Researcher: The target is a DUF4087 domain-containing protein from Pseudomonadota: MTNPFVVLLGLGMALATSVADAQGAVEKRCGWLKNPTPANFSLVDRSGEWTISEQGGYQAPGIDNMPDMTTKGWVVTNAGEHGYGCACLDVQVDEKSRLVTRLVSAQPLPLRRCKLDPKLPPP

The starting nanobody is: ELQLVESGGGLVQAGGSLTVSCAASGRTFSDFIMGWSRQAPGKERELVAGISFLGMAVYADTVKGRFTISRDNAKNTLYLQMNSLKPEDTAMYYCAAEEYIFWSDEYEYWGQGTQVTVSG

Structure prediction before any mutation:
Amino acid sequence: MTNPFVVLLGLGMALATSVADAQGAVEKRCGWLKNPTPANFSLVDRSGEWTISEQGGYQAPGIDNMPDMTTKGWVVTNAGEHGYGCACLDVQVDEKSRLVTRLVSAQPLPLRRCKLDPKLPPP
Amino acid sequence: ELQLVESGGGLVQAGGSLTVSCAASGRTFSDFIMGWSRQAPGKERELVAGISFLGMAVYADTVKGRFTISRDNAKNTLYLQMNSLKPEDTAMYYCAAEEYIFWSDEYEYWGQGTQVTVSG
């Protein structure tokens, strides 16, 4: 007697999309981009402060791709064009640690946009 | 679509005062950050003043202390009170708006402008 049947029963739903990595979605976050001293970057948006890099410490993946953020509305407060500006960043974050876990892109904005946002603190 | 219509421009002598107005329609006015920009012949458009939907204001250094931006959300109207006018304030004055919840590098909506000419 021959075994005439290999029955592959696939009643499984097709995986519609790949499951994203546990790193979370890329989000657009806008507010004060601060670089007051070398290698210290943070973003202050309506929900608080997000660390991008610290001198001698954490460096967000993708930070080397940050464009020249001094091209629009940048306020110099220290040597070497250190200061702050208004920006939108496309990022992944970790809510618990308040770290930017990936920097995808950054766009400078006019200062008025942050200055006129009632949910943002002063820079 | 938000529509913006300026009025109140005209000829005024140096040292005089003028109020320009901007009527807004078509959308909920309190959703918008508003501003006045101006453009003189041969110059780039520049921010004059901006105001949040809660009444927080910013001014260009060239007008600070002389101009006052205000808004009446019940009347859907933006104002610019201009005092101590100088010939260098001569420009087309534009009302502009952007939605508070969206982020962009330029105002989304613009009026057609009202001319202010300061003589003397």
């Amino acid at each position: 007697m021959t075994n005439p049947f290999v029955v592959l029963l696939g009643l499984g739903m097709a995986l519609a999309t790949s499951v994203a990595d546990a790193q979370g979605a890329v989000e657009k976050r806008c507010g004060w981009l601060k670089n007051p001293t070398p290698a210290n970057f943070s973003l202050v948006d309506r929900s608080g402060e997000w660390t991008i890099s610290e001198q001698g410490g954490y460096q967000a993946p993708g930070i080397d791709n940050m464009p020249d953020m001094t091209t629009k509305g940048w306020v110099v407060t220290n040597a070497g064009e250190h200061g702050y500006g208004c920006a939108c960043l496309d990022v992944q974050v970790d809510e618990k640690s308040r770290l930017v876990t990936r920097l995808v892109s950054a766009q400078p904005l006019p200062l008025r946009r942050c200055k006129l946002d009632p949910k943002l603190p002063p820079p | 679509e938000l529509q913006l219509v300026e009025s109140g421009g005209g000829l005024v002598q140096a040292g005089g005062s003028l109020t320009v107005s901007c009527a807004a329609s078509g959308r909920t006015f309190s959703d918008f950050i508003m501003g006045w920009s101006r453009q003189a012949p041969g110059k780039e458009r520049e921010l004059v003043a901006g105001i949040s939907f809660l009444g927080m204001a910013v001014y260009a250094d060239t007008v600070k202390g002389r101009f006052t931006i205000s808004r009446d959300n019940a009347k859907n109207t933006l104002y610019l009170q201009m005092n101590s006018l100088k010939p260098e304030d001569t420009a087309m004055y534009y009302c502009a708006a952007e939605e508070y919840i969206f982020w962009s590098d330029e105002y989304e909506y613009w009026g057609q402008g009202t001319q202010v000419t300061v003589s003397g």

Modeller: All structures and binding changes here are computed predictions, unconfirmed by measurement.

Researcher: The first candidate makes I33Y, V58L and E98D in the nanobody. I33 touches target R113 and L116, V58 touches target K115 and L116, and E98 forms salt bridges with target R112 and R113.

Modeller: Predicted binding is far weaker, and no reliable pose emerges. The shorter aspartate may not reach the arginines, but any of the three mutations could be responsible.

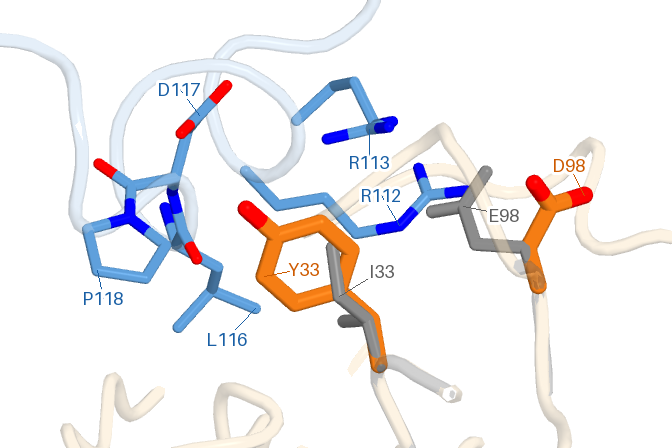
I33Y and E98D overlaid on the earlier pose, with old side chains gray, new ones orange and target residues, including R112, R113 and L116, blue. Only one of the repeated predictions is pictured each time, with dashes for its possible hydrogen bonds; only those that persist from model to model count as bonds in the text.

Researcher: What about I33K, S52F and Y100W? I33 and S52 rest against target L116, while Y100 hydrogen-bonds to target R46 and D117.

Modeller: This ranks far worse than the start, with its placement uncertain. Lysine near target R113 may be repelled, and the larger rings may crowd the site.

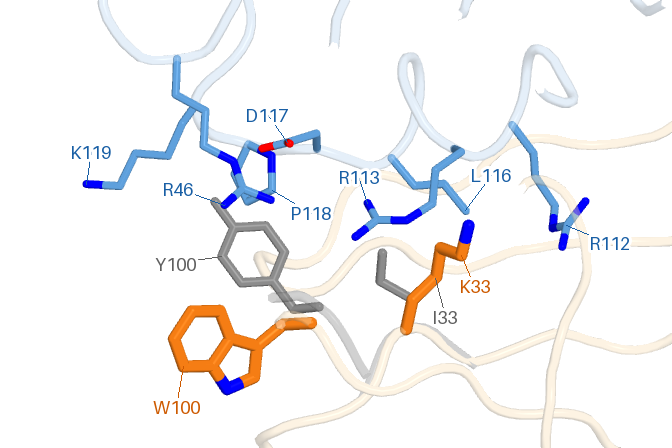
Y100W and I33K overlaid on the earlier pose near target R46, R113 and D117.

Researcher: And V58F alone, where the CDR2 valine meets target K115 and L116?

Modeller: It is a poorer predicted binder. There is no dependable pose, but phenylalanine may be too bulky against this helix.

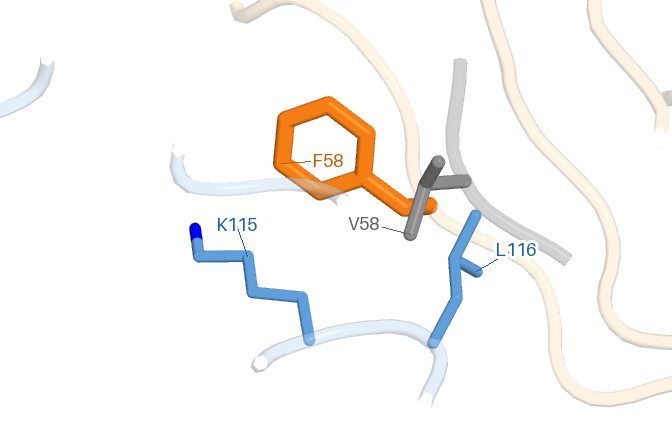
V58F beside target K115 and L116.

Researcher: Next are L54M, E99S and W103L. L54 touches target P118, E99 grazes target R113, and W103 lies against target C30, C88, L109, R113 and D117.

Modeller: The candidate underperforms badly in silico and cannot be placed reliably. Leucine probably covers less of that largely nonpolar patch than tryptophan, though its effect is not isolated.

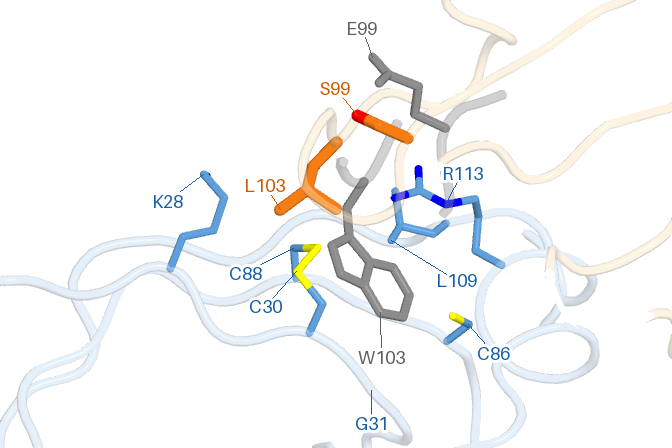
W103L and E99S near target C30, C88, L109 and R113.

Researcher: What does Y100K do? Besides hydrogen-bonding to target R46 and D117, this CDR3 tyrosine leans on target P118.

Modeller: It is predicted to bind far more weakly. The geometry is unresolved, but losing the ring and adding positive charge near target R46 could both hurt.

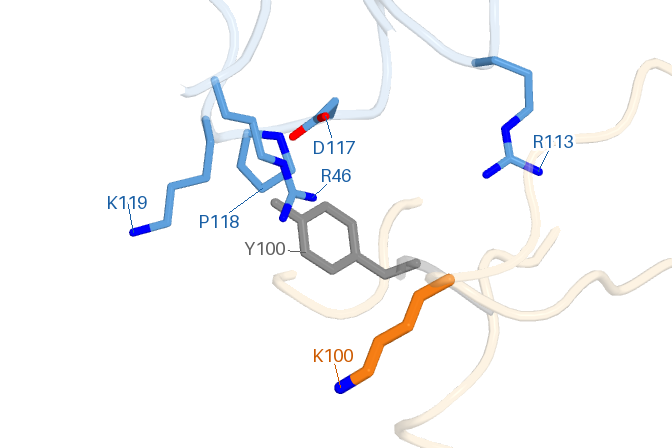
Y100K among target R46, D117 and P118.

Researcher: And Y100Q, putting a neutral side chain at those same contacts?

Modeller: It ranks worse than the start, again without a trustworthy pose. Glutamine can hydrogen-bond, so the loss suggests that tyrosine's shape matters too.

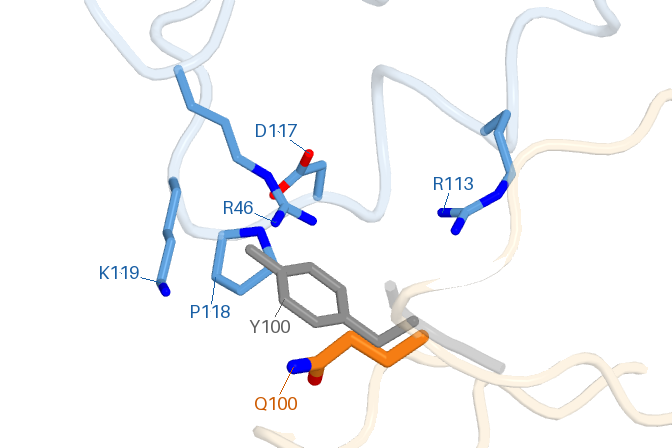
Y100Q among target R46, D117 and P118.

Researcher: Y100W keeps a ring beside target R46 and P118. How does it fare with Y107E, replacing a tyrosine that lies against and hydrogen-bonds to target R112?

Modeller: Predicted binding is much weaker, and the contacts are uncertain. Tryptophan may fit poorly, or glutamate may sacrifice useful ring contact with the arginine despite its complementary charge.

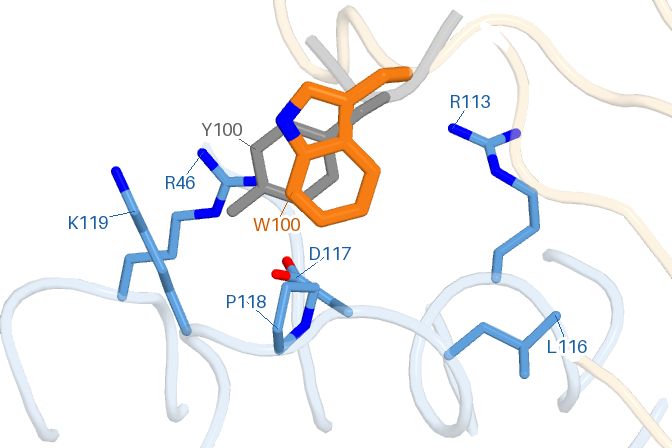
Y100W near target R46, D117 and P118.

Researcher: Consider E98W, F102E and D105M. E98 pairs with target R112 and R113, F102 makes a backbone hydrogen bond to target R113, and D105 pairs with target K72.

Modeller: That is a far poorer predicted binder, with no settled pose. Removing acidic partners for the target's basic residues is a plausible cause.

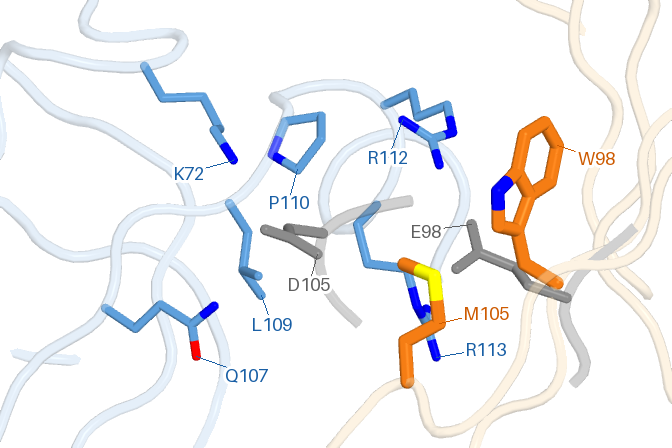
D105M and E98W overlaid on the earlier pose near target K72, R112 and R113.

Researcher: What about E106D? That glutamate only brushes target R112.

Modeller: It underperforms the start in silico. No clear pose results, and so marginal a contact does not explain the loss.

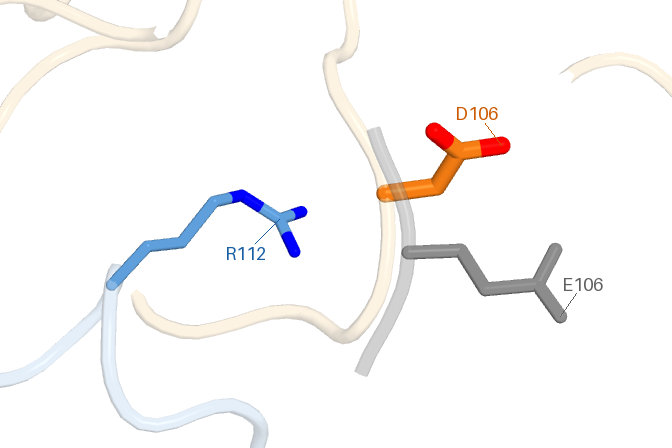
E106D beside target R112.

Researcher: Then I101D with Y107F? I101 hardly reaches target R113, and Y107 has its ring contact and hydrogen bond with target R112.

Modeller: The pair ranks better and becomes the best design so far. D101 forms a salt bridge with target R46, while F107 stays against target R112 without the hydrogen bond. Binder E99 gains a backbone hydrogen bond to target R113, and binder F53 leaves target P118. The new charge pair may drive the gain, but neither mutation appears alone.

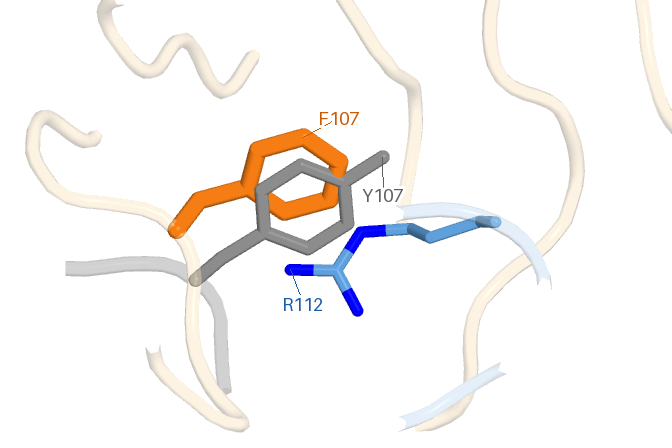
Y107F beside target R112.

Researcher: Building on that, what does E98F do? Here the glutamate pairs with target R112.

Modeller: It is predicted to bind much more weakly. Although the pose is uncertain, this single mutation suggests that the salt bridge matters and a ring cannot replace it.

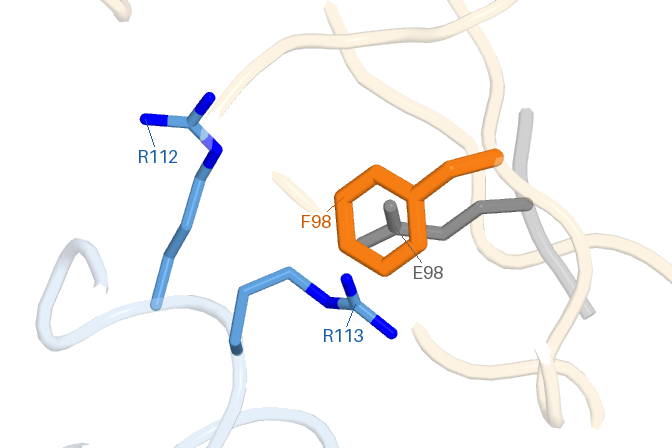
E98F near target R112 and R113.

Researcher: And D101E, lengthening the acid paired with target R46?

Modeller: Predicted binding is essentially unchanged, so D101 stays. The salt bridge persists and binder W103 adds contact with target C114. Either acid seems to serve.

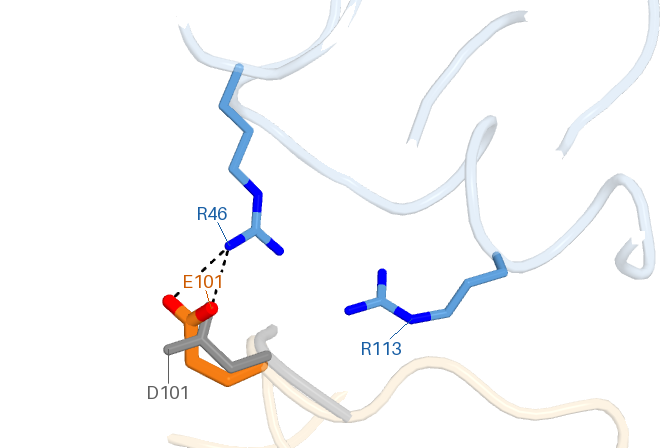
D101E near target R46 and R113.

Researcher: How about I51L, at a CDR2 residue that just grazes target L116?

Modeller: It ranks about level and is not kept. Leucine remains equally peripheral, which may explain the tolerance. Binder F53 regains target P118, while binder E99 loses its backbone bond.

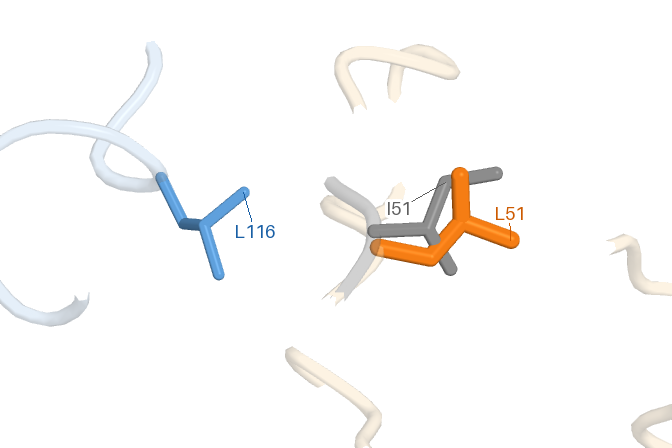
I51L beside target L116.

Researcher: Now take V58I, F102Y and S104K. V58 touches target K115 and L116, F102 has its backbone bond to target R113, and S104 skims target L109, P110 and R112.

Modeller: This outperforms the best design so far in silico, and all three carry forward. I58 keeps valine's contacts and also reaches target R112, Y102 retains the backbone bond, and K104 stays peripheral. Here too, binder F53 regains target P118 and binder E99 loses its backbone bond. Isoleucine may fill the space along the helix better, though the credit cannot be separated.

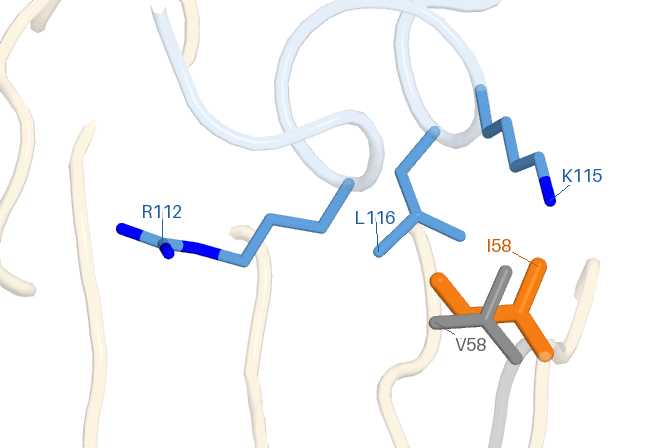
V58I near target R112, K115 and L116.

Researcher: What follows from S52N, where serine rests against target L116?

Modeller: Predicted binding is stronger, making this the best design so far. Asparagine keeps that contact and hydrogen-bonds to the backbone of target L116, probably because its amide reaches farther than serine's hydroxyl.

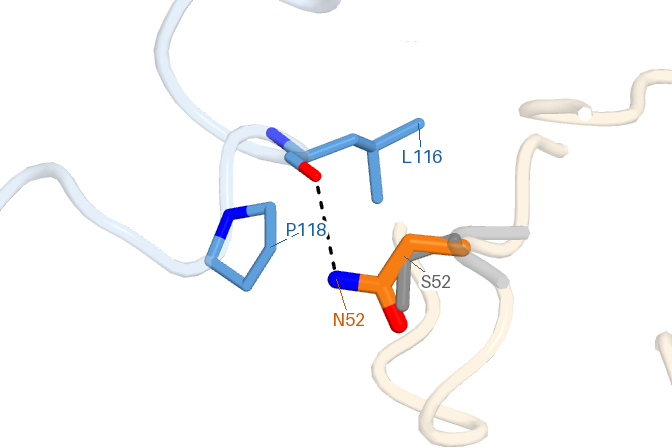
S52N near target L116 and P118.

Researcher: And I33A, W103F and D105T? I33 touches target L116, and W103 covers target C30, C88, L109 and R113. D105 pairs with target K72 and makes a backbone hydrogen bond to target R112.

Modeller: The candidate ranks far worse. A33 has no stable contact, F103 shifts to target K28, and T105 touches target P110 with no salt bridge. Binder K104 gains a backbone bond to target R113, but binder Y100 loses its backbone bonds to target R46 and R113, and binder L47 leaves target R112. The smaller side chains may together unseat CDR3.

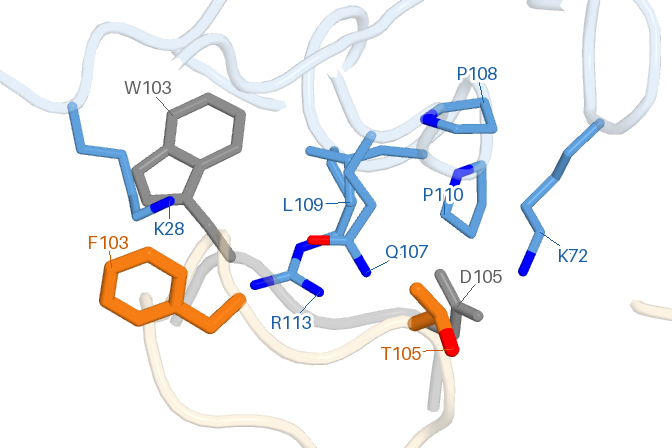
W103F and D105T near target K28, K72, L109 and P110.

Researcher: What about I51V with W103R? I51 skims target L116, and W103 covers the patch around target C30 and C88.

Modeller: This is a much poorer predicted binder. V51 stays peripheral, while R103 touches target C88 and K28, bringing positive charges together. Binder Y100 again loses its backbone bonds as binder K104 gains one. Repulsion and lost ring contact are the likelier causes, though W103R is not isolated.

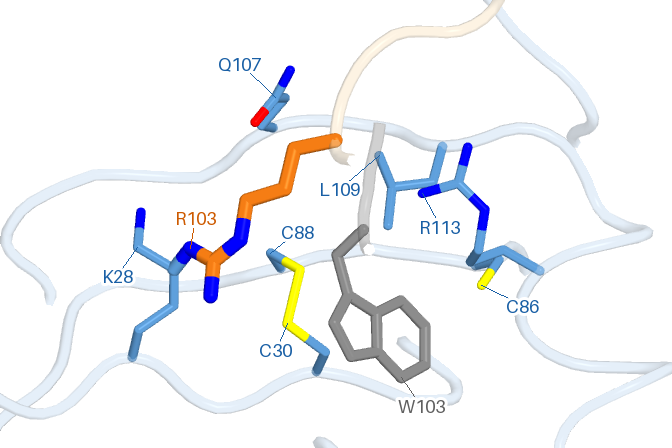
W103R near target K28, C30, C88 and L109.

Researcher: And N52D, replacing the amide that hydrogen-bonds to the backbone of target L116?

Modeller: It is predicted to bind far more weakly, so N52 stays. No reliable structure is available, but aspartate lacks the amide's hydrogen-bond donor and may put negative charge against a backbone carbonyl.

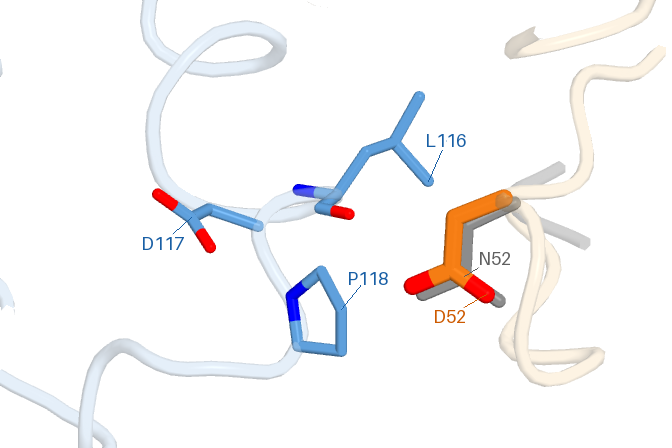
N52D near target L116, D117 and P118.

Researcher: Which design is best overall?

Modeller: The one carrying S52N, V58I, I101D, F102Y, S104K and Y107F, which ranks far better than the start and has a confidently predicted interface: ELQLVESGGGLVQAGGSLTVSCAASGRTFSDFIMGWSRQAPGKERELVAGINFLGMAIYADTVKGRFTISRDNAKNTLYLQMNSLKPEDTAMYYCAAEEYDYWKDEFEYWGQGTQVTVSG

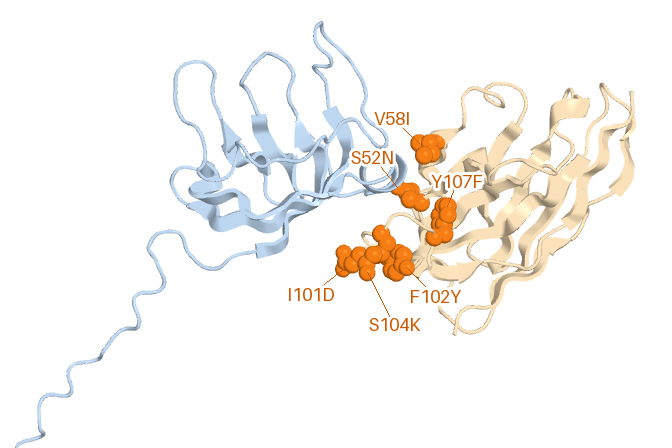
The final complex, with the target pale blue, the binder pale orange and side chains that differ from the start as orange spheres.

Researcher: What does this target want from a binder?

Modeller: The predictions favor a CDR3 that combines acids with rings. Binder E98 pairs with target R112 and R113, either acid at binder position 101 with target R46, and binder D105 with target K72. Binder W103 covers target C30, C88 and L109, binder Y100 sits against target P118, and binder F107 lies on target R112.

Around target L116, they favor medium-sized nonpolar side chains at binder positions 33 and 58, and a neutral hydrogen-bond donor, asparagine, at 52.

Single mutations in the binder argue against phenylalanine at 58 or 98, lysine or glutamine at 100, and aspartate at 52 or 106. Shrinking W103 or making it positive also looks unfavorable, although that evidence comes only from combined mutations.